# A nanobody against a bacterial GTPase

The surface this nanobody covers on its target, a bacterial GTPase or one domain of it, combines an acidic stretch of helix and loop with neighboring strands that offer hydrophobic side chains. All structures and binding effects here are computed, so they are plausible estimates and not measurements.

Target: MSFRTHLESVVNQVEGALACSVMGFDGISVDTFQKDESAELDLNGAWVEYANLLTQLRNAAETLKTGTVSEVSVNSEKVLTVMRLVSPDYFLVLALHADGNFGKGRYVLRVTAPKVRAEL

Starting nanobody: QVQLQESGGGLVQAGGSLRLSCAVSGSSIRLYIMGWYRQAPGKQREFVASISGGGKAKYRDSVKGRFTISRDNAKNTVYLQMNSLKPEDTAVYYCNADRLFRGREGDEYDYWGQGTQVTVSS

A model of the two together, with the target as the first chain:
Amino acid sequence: MSFRTHLESVVNQVEGALACSVMGFDGISVDTFQKDESAELDLNGAWVEYANLLTQLRNAAETLKTGTVSEVSVNSEKVLTVMRLVSPDYFLVLALHADGNFGKGRYVLRVTAPKVRAEL
Amino acid sequence: QVQLQESGGGLVQAGGSLRLSCAVSGSSIRLYIMGWYRQAPGKQREFVASISGGGKAKYRDSVKGRFTISRDNAKNTVYLQMNSLKPEDTAVYYCNADRLFRGREGDEYDYWGQGTQVTVSS
């Protein structure tokens, strides 16, 4: 519950945004802001899956020596998902309509991440 | 409960026009890819048109240029404007709501209306 203002700001700034969460890599949601219309969606289940995949991507980057992973996105037919690492233990995730403003979503998450990290 | 109610079907002469409506209750159409499908007797249900939450439309090749799908978020309603109708367009037309994302436990993934008959006479 402690990050609500930042998460709400992300969702309100980005056209097509559905929800924004702070997630632990253990699959536990720290806080989520979700538009009323999207309350019917089961976002927590999806983000557990993405936490697992993001962990595997971090392991691959370590093996490949390409440096720290900062961002991963999944562009699907119906939904765009942007994930931005905040710390070794937490990441931000933003879900958008496929027609949403993907570029702005990436930018807003990038500038929001240090604000969220400061409160951890 | 999400419910879809089609209306606007009927009998029309070839070359004529009809406008189908699909009123949605129980959920916002922004959460779905909304679509129209049709089924003629003895045939499989086939895709006609769809519209995304952001307004991008897709069409079956045989209806491109004749049919237009649209939506009105304020009325929570999707439309299919059918022009230059042909006897081959005769079918039951179904509205479909395909959820962007899985719903809460127990919710269906997509929903269908009961259908509205369109009959095009020559």

Numbering runs sequentially along each chain, without an antibody scheme. Each candidate makes swaps in the baseline, the best design so far. The starting nanobody has no reliably modeled placement on the target.

## The three CDR loops

With G54L applied in CDR2, binding is presumably enhanced. The nanobody now takes a defined position, with L54 against target G16, H97 and D99. Leucine probably supplies a packing surface that glycine lacks. This candidate becomes the baseline.

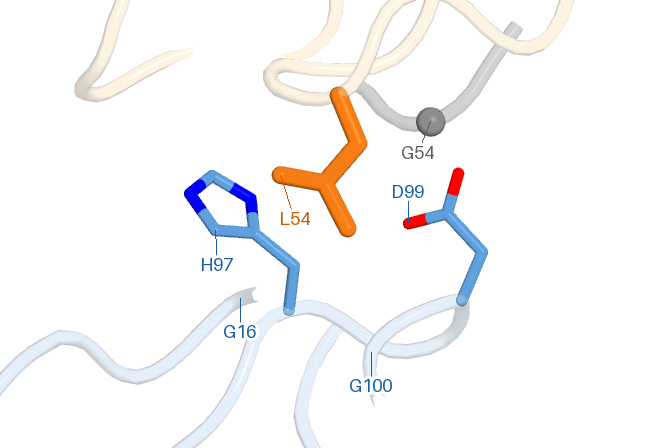
G54L beside target G16, H97, D99 and G100, with old side chains gray, new ones orange and target residues blue. The close-ups each come from a single predicted structure, whose polar contacts are dashed; the text counts only contacts that most of the models share.

The modeled complex suggests that R30K with L31I, in CDR1, tightens binding greatly. R30 had a salt bridge to target D36, whereas K30 rests against E37. Position 31 shifts from target E40 and L41 to E37 and E40, and binder R102 loses a hydrogen bond to the target's G45 backbone. CDR1 may sit better on the helix, though the contacts do not explain so large a gain. Both swaps are kept.

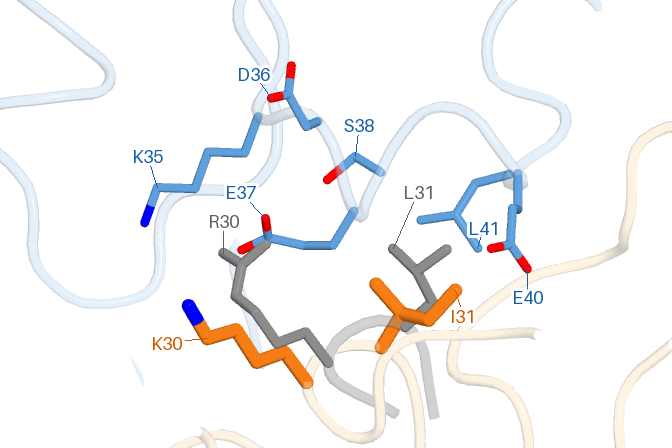
R30K and L31I along target K35 to S38, E40 and L41.

In the candidate with F101M and R104K, both in CDR3, predicted binding is stronger. F101 touched target L41, D42, L43, A46 and V79; M101 touches just the leucines. K104 keeps the backbone hydrogen bond to target E40, drops arginine's bond to the A39 backbone and packs on L41. Flexible side chains may fit these leucines better, but neither swap is tested alone. Both join the baseline.

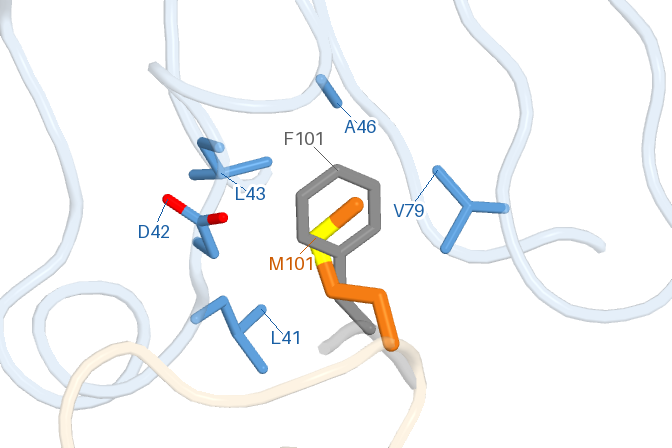
F101M among target L41, D42, L43, A46 and V79.

## Around target D99 and E40

S52G in CDR2 with L100F in CDR3 likely gives a much looser binder. Glycine removes serine's hydrogen bond to target D99. F100 adds target V79 to leucine's contacts with L18 and H97, while binder L54 leaves H97 for E15. New backbone bonds from binder L54 and K56 to D99 do not compensate. The missing hydroxyl or the bulkier ring could be responsible, and the baseline stays.

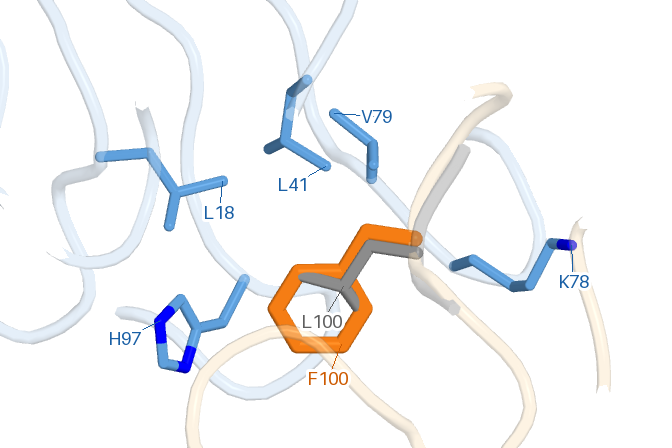
L100F beside target L18, L41, K78, V79 and H97.

Once S27I and I33S are made in CDR1, the nanobody is predicted to bind far more loosely. I27 cannot keep serine's hydrogen bond to target E40, and S33 loses isoleucine's packing on target K78. Binder Y32 and R99 pick up E40, but K56 leaves target D99. Each position seems to lose the chemistry its partner needs, and neither swap is kept.

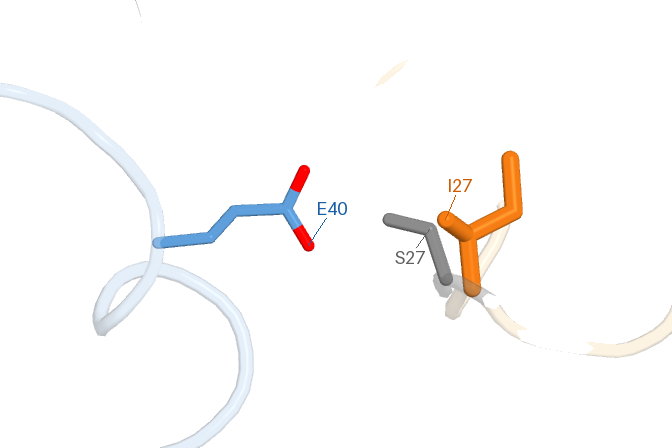
S27I next to target E40.

Under K56F in CDR2 and G103Y in CDR3, predicted affinity falls sharply. F56 still packs on target D99, but without lysine's complementary charge. Y103 presses on target E40, where glycine only grazed E40 and D42. Binder L100 gains contact with target L41 and K78, yet aromatic rings seem poorly matched to these acidic spots. The baseline stands.

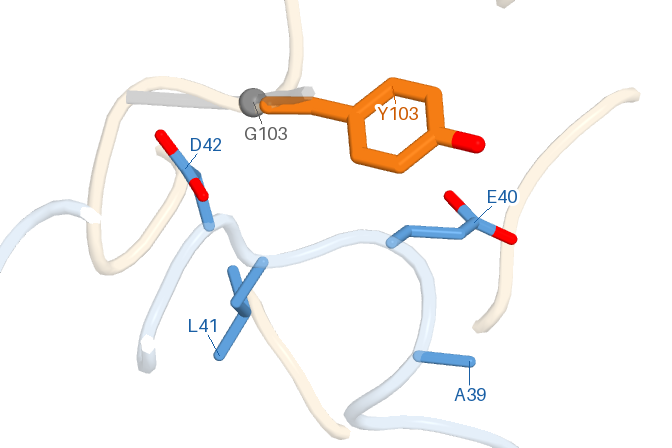
G103Y near target A39, E40, L41 and D42.

With G103Y applied alone, binding is presumably reduced. Here tyrosine packs on target G45 and A46 and hydrogen-bonds to the G45 backbone. Meanwhile binder R102 loses its salt bridge and backbone bond to target D42, and M101 leaves L41. The ring appears to displace its neighbors, and it is discarded. The milder loss suggests that K56F added to the previous one.

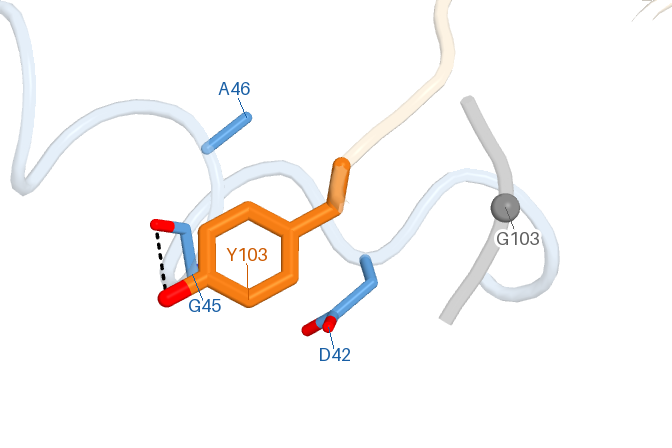
G103Y near target D42, G45 and A46, with the old binder laid onto the new pose.

The model suggests that S28G with I33P, in CDR1, loosens binding greatly. Position 28 barely meets the target either way, but P33 gives up target K78 and only brushes H97. Binder S27 loses its bond to target E40, and I31 loses E40 and L41. Glycine and proline probably reshape the loop, so the baseline is retained.

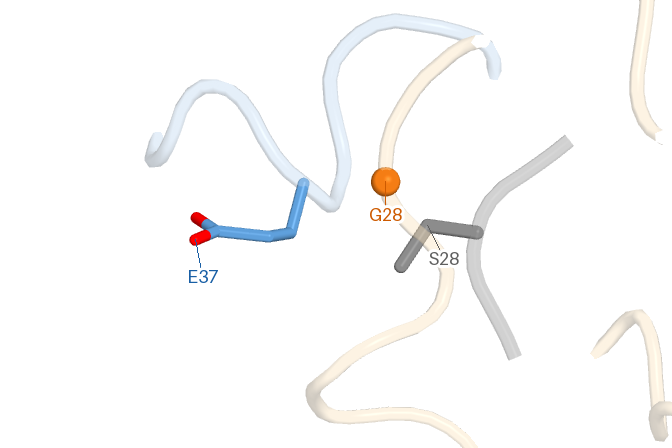
S28G beside target E37.

## CDR3 between target K78 and D42

In the D98E candidate, predicted binding is about as strong as in the baseline. Either acid forms a salt bridge with target K78, so charge seems to matter more than length. Binder R99 gains a salt bridge to target E40 without evident benefit. D98 stays.

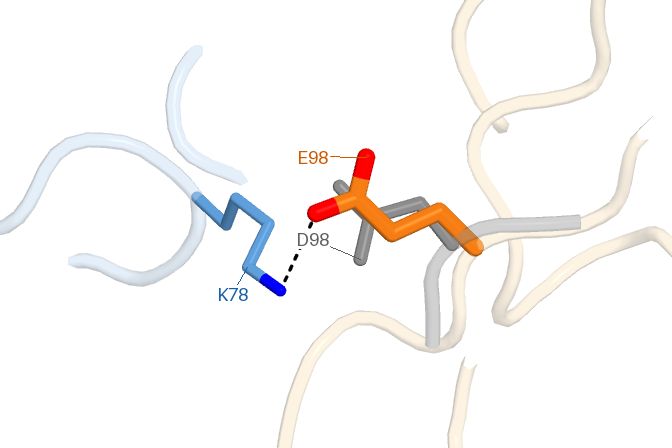
D98E facing target K78.

R99D likely makes a far looser binder. R99 packed on target L41 and made a backbone hydrogen bond to K78; with aspartate, the nanobody has no dependable placement. A short acid probably both forfeits the packing and repels nearby target E40. Arginine is retained.

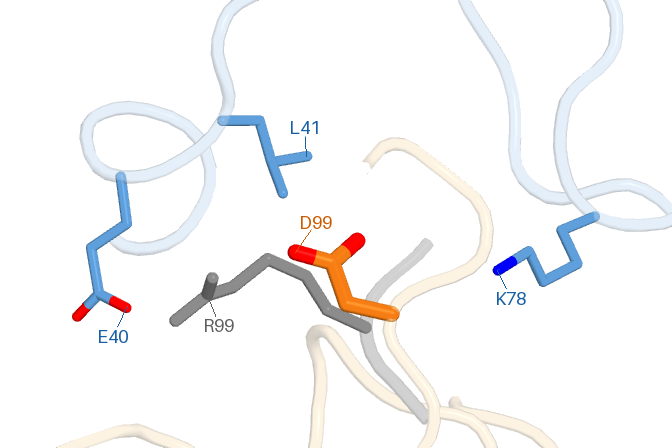
R99D near target E40, L41 and K78, with the variant laid onto the earlier design's pose.

Once L100V and R102P are introduced, the modeled nanobody binds more loosely. Valine moves from target L18 and H97 to K78 and V79. Proline keeps a backbone bond with target D42 but cannot make arginine's salt bridge. Either loss may outweigh the new polar contacts from binder K30 to target H97 and from Y32 and R99 to E40. Neither swap carries forward.

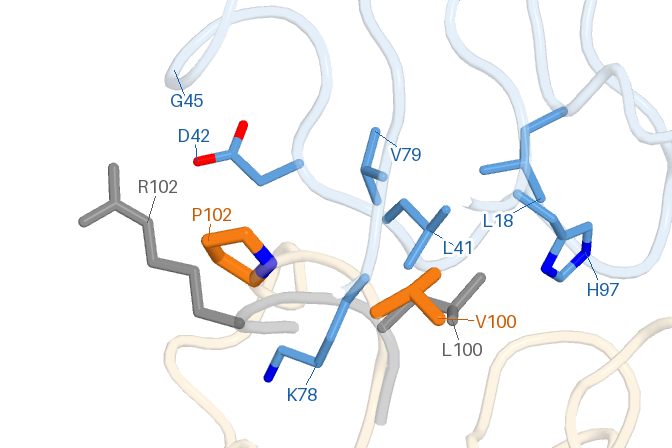
L100V and R102P among target L18, L41, D42, G45, K78, V79 and H97.

## The H97 patch and the acidic stretch

Under K30Q in CDR1 and G53W in CDR2, predicted affinity goes down. Q30 still touches target E37 and adds a backbone bond to H97, but lacks lysine's charge. Where glycine grazed H97, tryptophan covers target E15, G16 and H97. Binder L54 loses G16 and H97, and K56 loses D99, suggesting that the ring crowds them out. The baseline is unchanged.

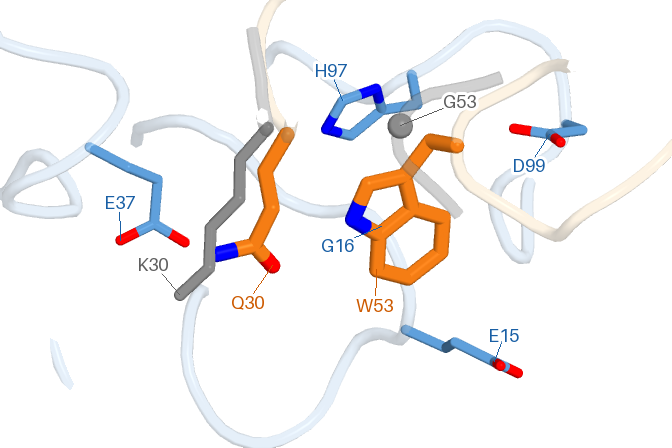
G53W and K30Q near target E15, G16, E37, H97 and D99.

With G103P applied in CDR3, binding is presumably maintained. Like glycine, proline only skims target E40 and D42, while binder R99 gains E40 and L100 gains K78. Tyrosine's trouble here therefore looks more like bulk than lost flexibility. G103 stays.

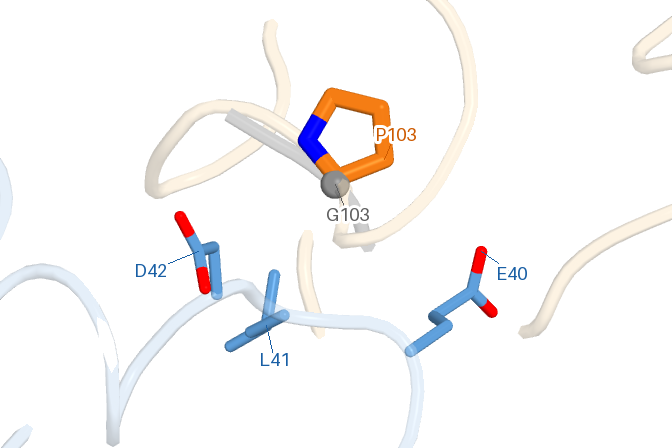
G103P beside target E40, L41 and D42.

The modeled complex suggests that I31V in CDR1 with Y109R in CDR3 leaves binding essentially unchanged. Valine touches target E37, E40 and L41, as isoleucine does in the baseline, and position 109 has no consistent contact with either side chain. Added contacts from binder Y32 and R99 to target E40, and from K104 to A39, bring no clear gain. The swaps are not kept.

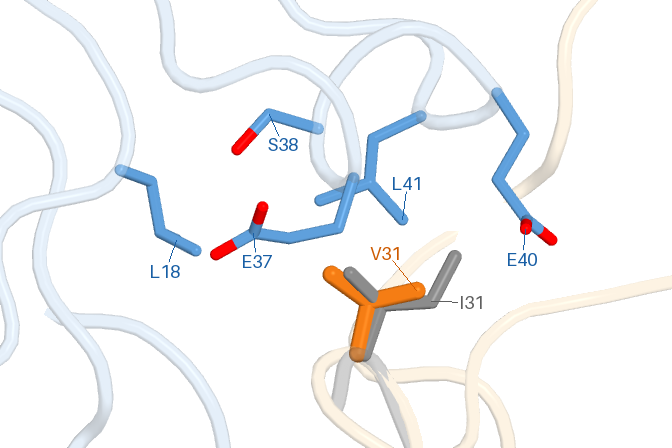
I31V near target L18, E37, S38, E40 and L41.

In the candidate with L54I in CDR2 and L100Q in CDR3, predicted binding is far weaker. Both leucines packed on target H97, with L54 also on G16 and D99 and L100 on L18. Now no reliable placement emerges. Altered branching at 54, polarity at 100, or both may spoil this patch, and the baseline stays.

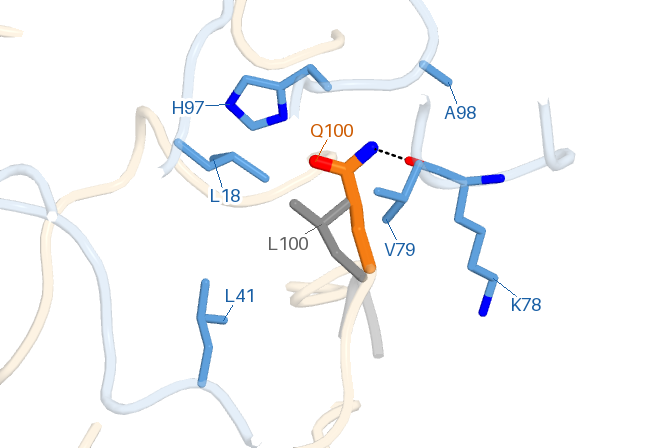
L100Q among target L18, L41, K78, V79, H97 and A98.

## What this surface asks of a binder

The best design carries R30K, L31I, G54L, F101M and R104K. Its modeled interface is confident, and it is predicted to bind far better than the start.

Best design: QVQLQESGGGLVQAGGSLRLSCAVSGSSIKIYIMGWYRQAPGKQREFVASISGLGKAKYRDSVKGRFTISRDNAKNTVYLQMNSLKPEDTAVYYCNADRLMRGKEGDEYDYWGQGTQVTVSS

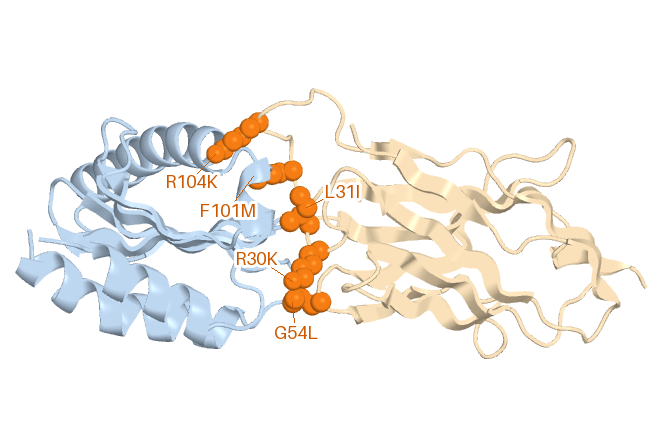
The whole complex, with the target pale blue, the binder pale orange and side chains that differ from the start as orange spheres.

The predictions favor aliphatic packing: binder L54 and L100 around target H97, M101 on L41 and L43, I33 on K78, and isoleucine or valine at 31 against E37, E40 and L41. They also favor polar partners for the target's charges: an acid at binder 98 for K78, serines at 27 and 52 for E40 and D99, and basic residues at 30, 56, 99, 102 and 104 along the acidic surface. Only positions 54, 98, 99 and 103 are tested singly, so the other preferences are less certain.

The predictions argue against an acid at binder 99 and a bulky ring at 103, and more tentatively against rings at 53, 56 and 100 or glycine and proline together at 28 and 33. On this target, new contacts seem to be worth little when they displace those the loops already make.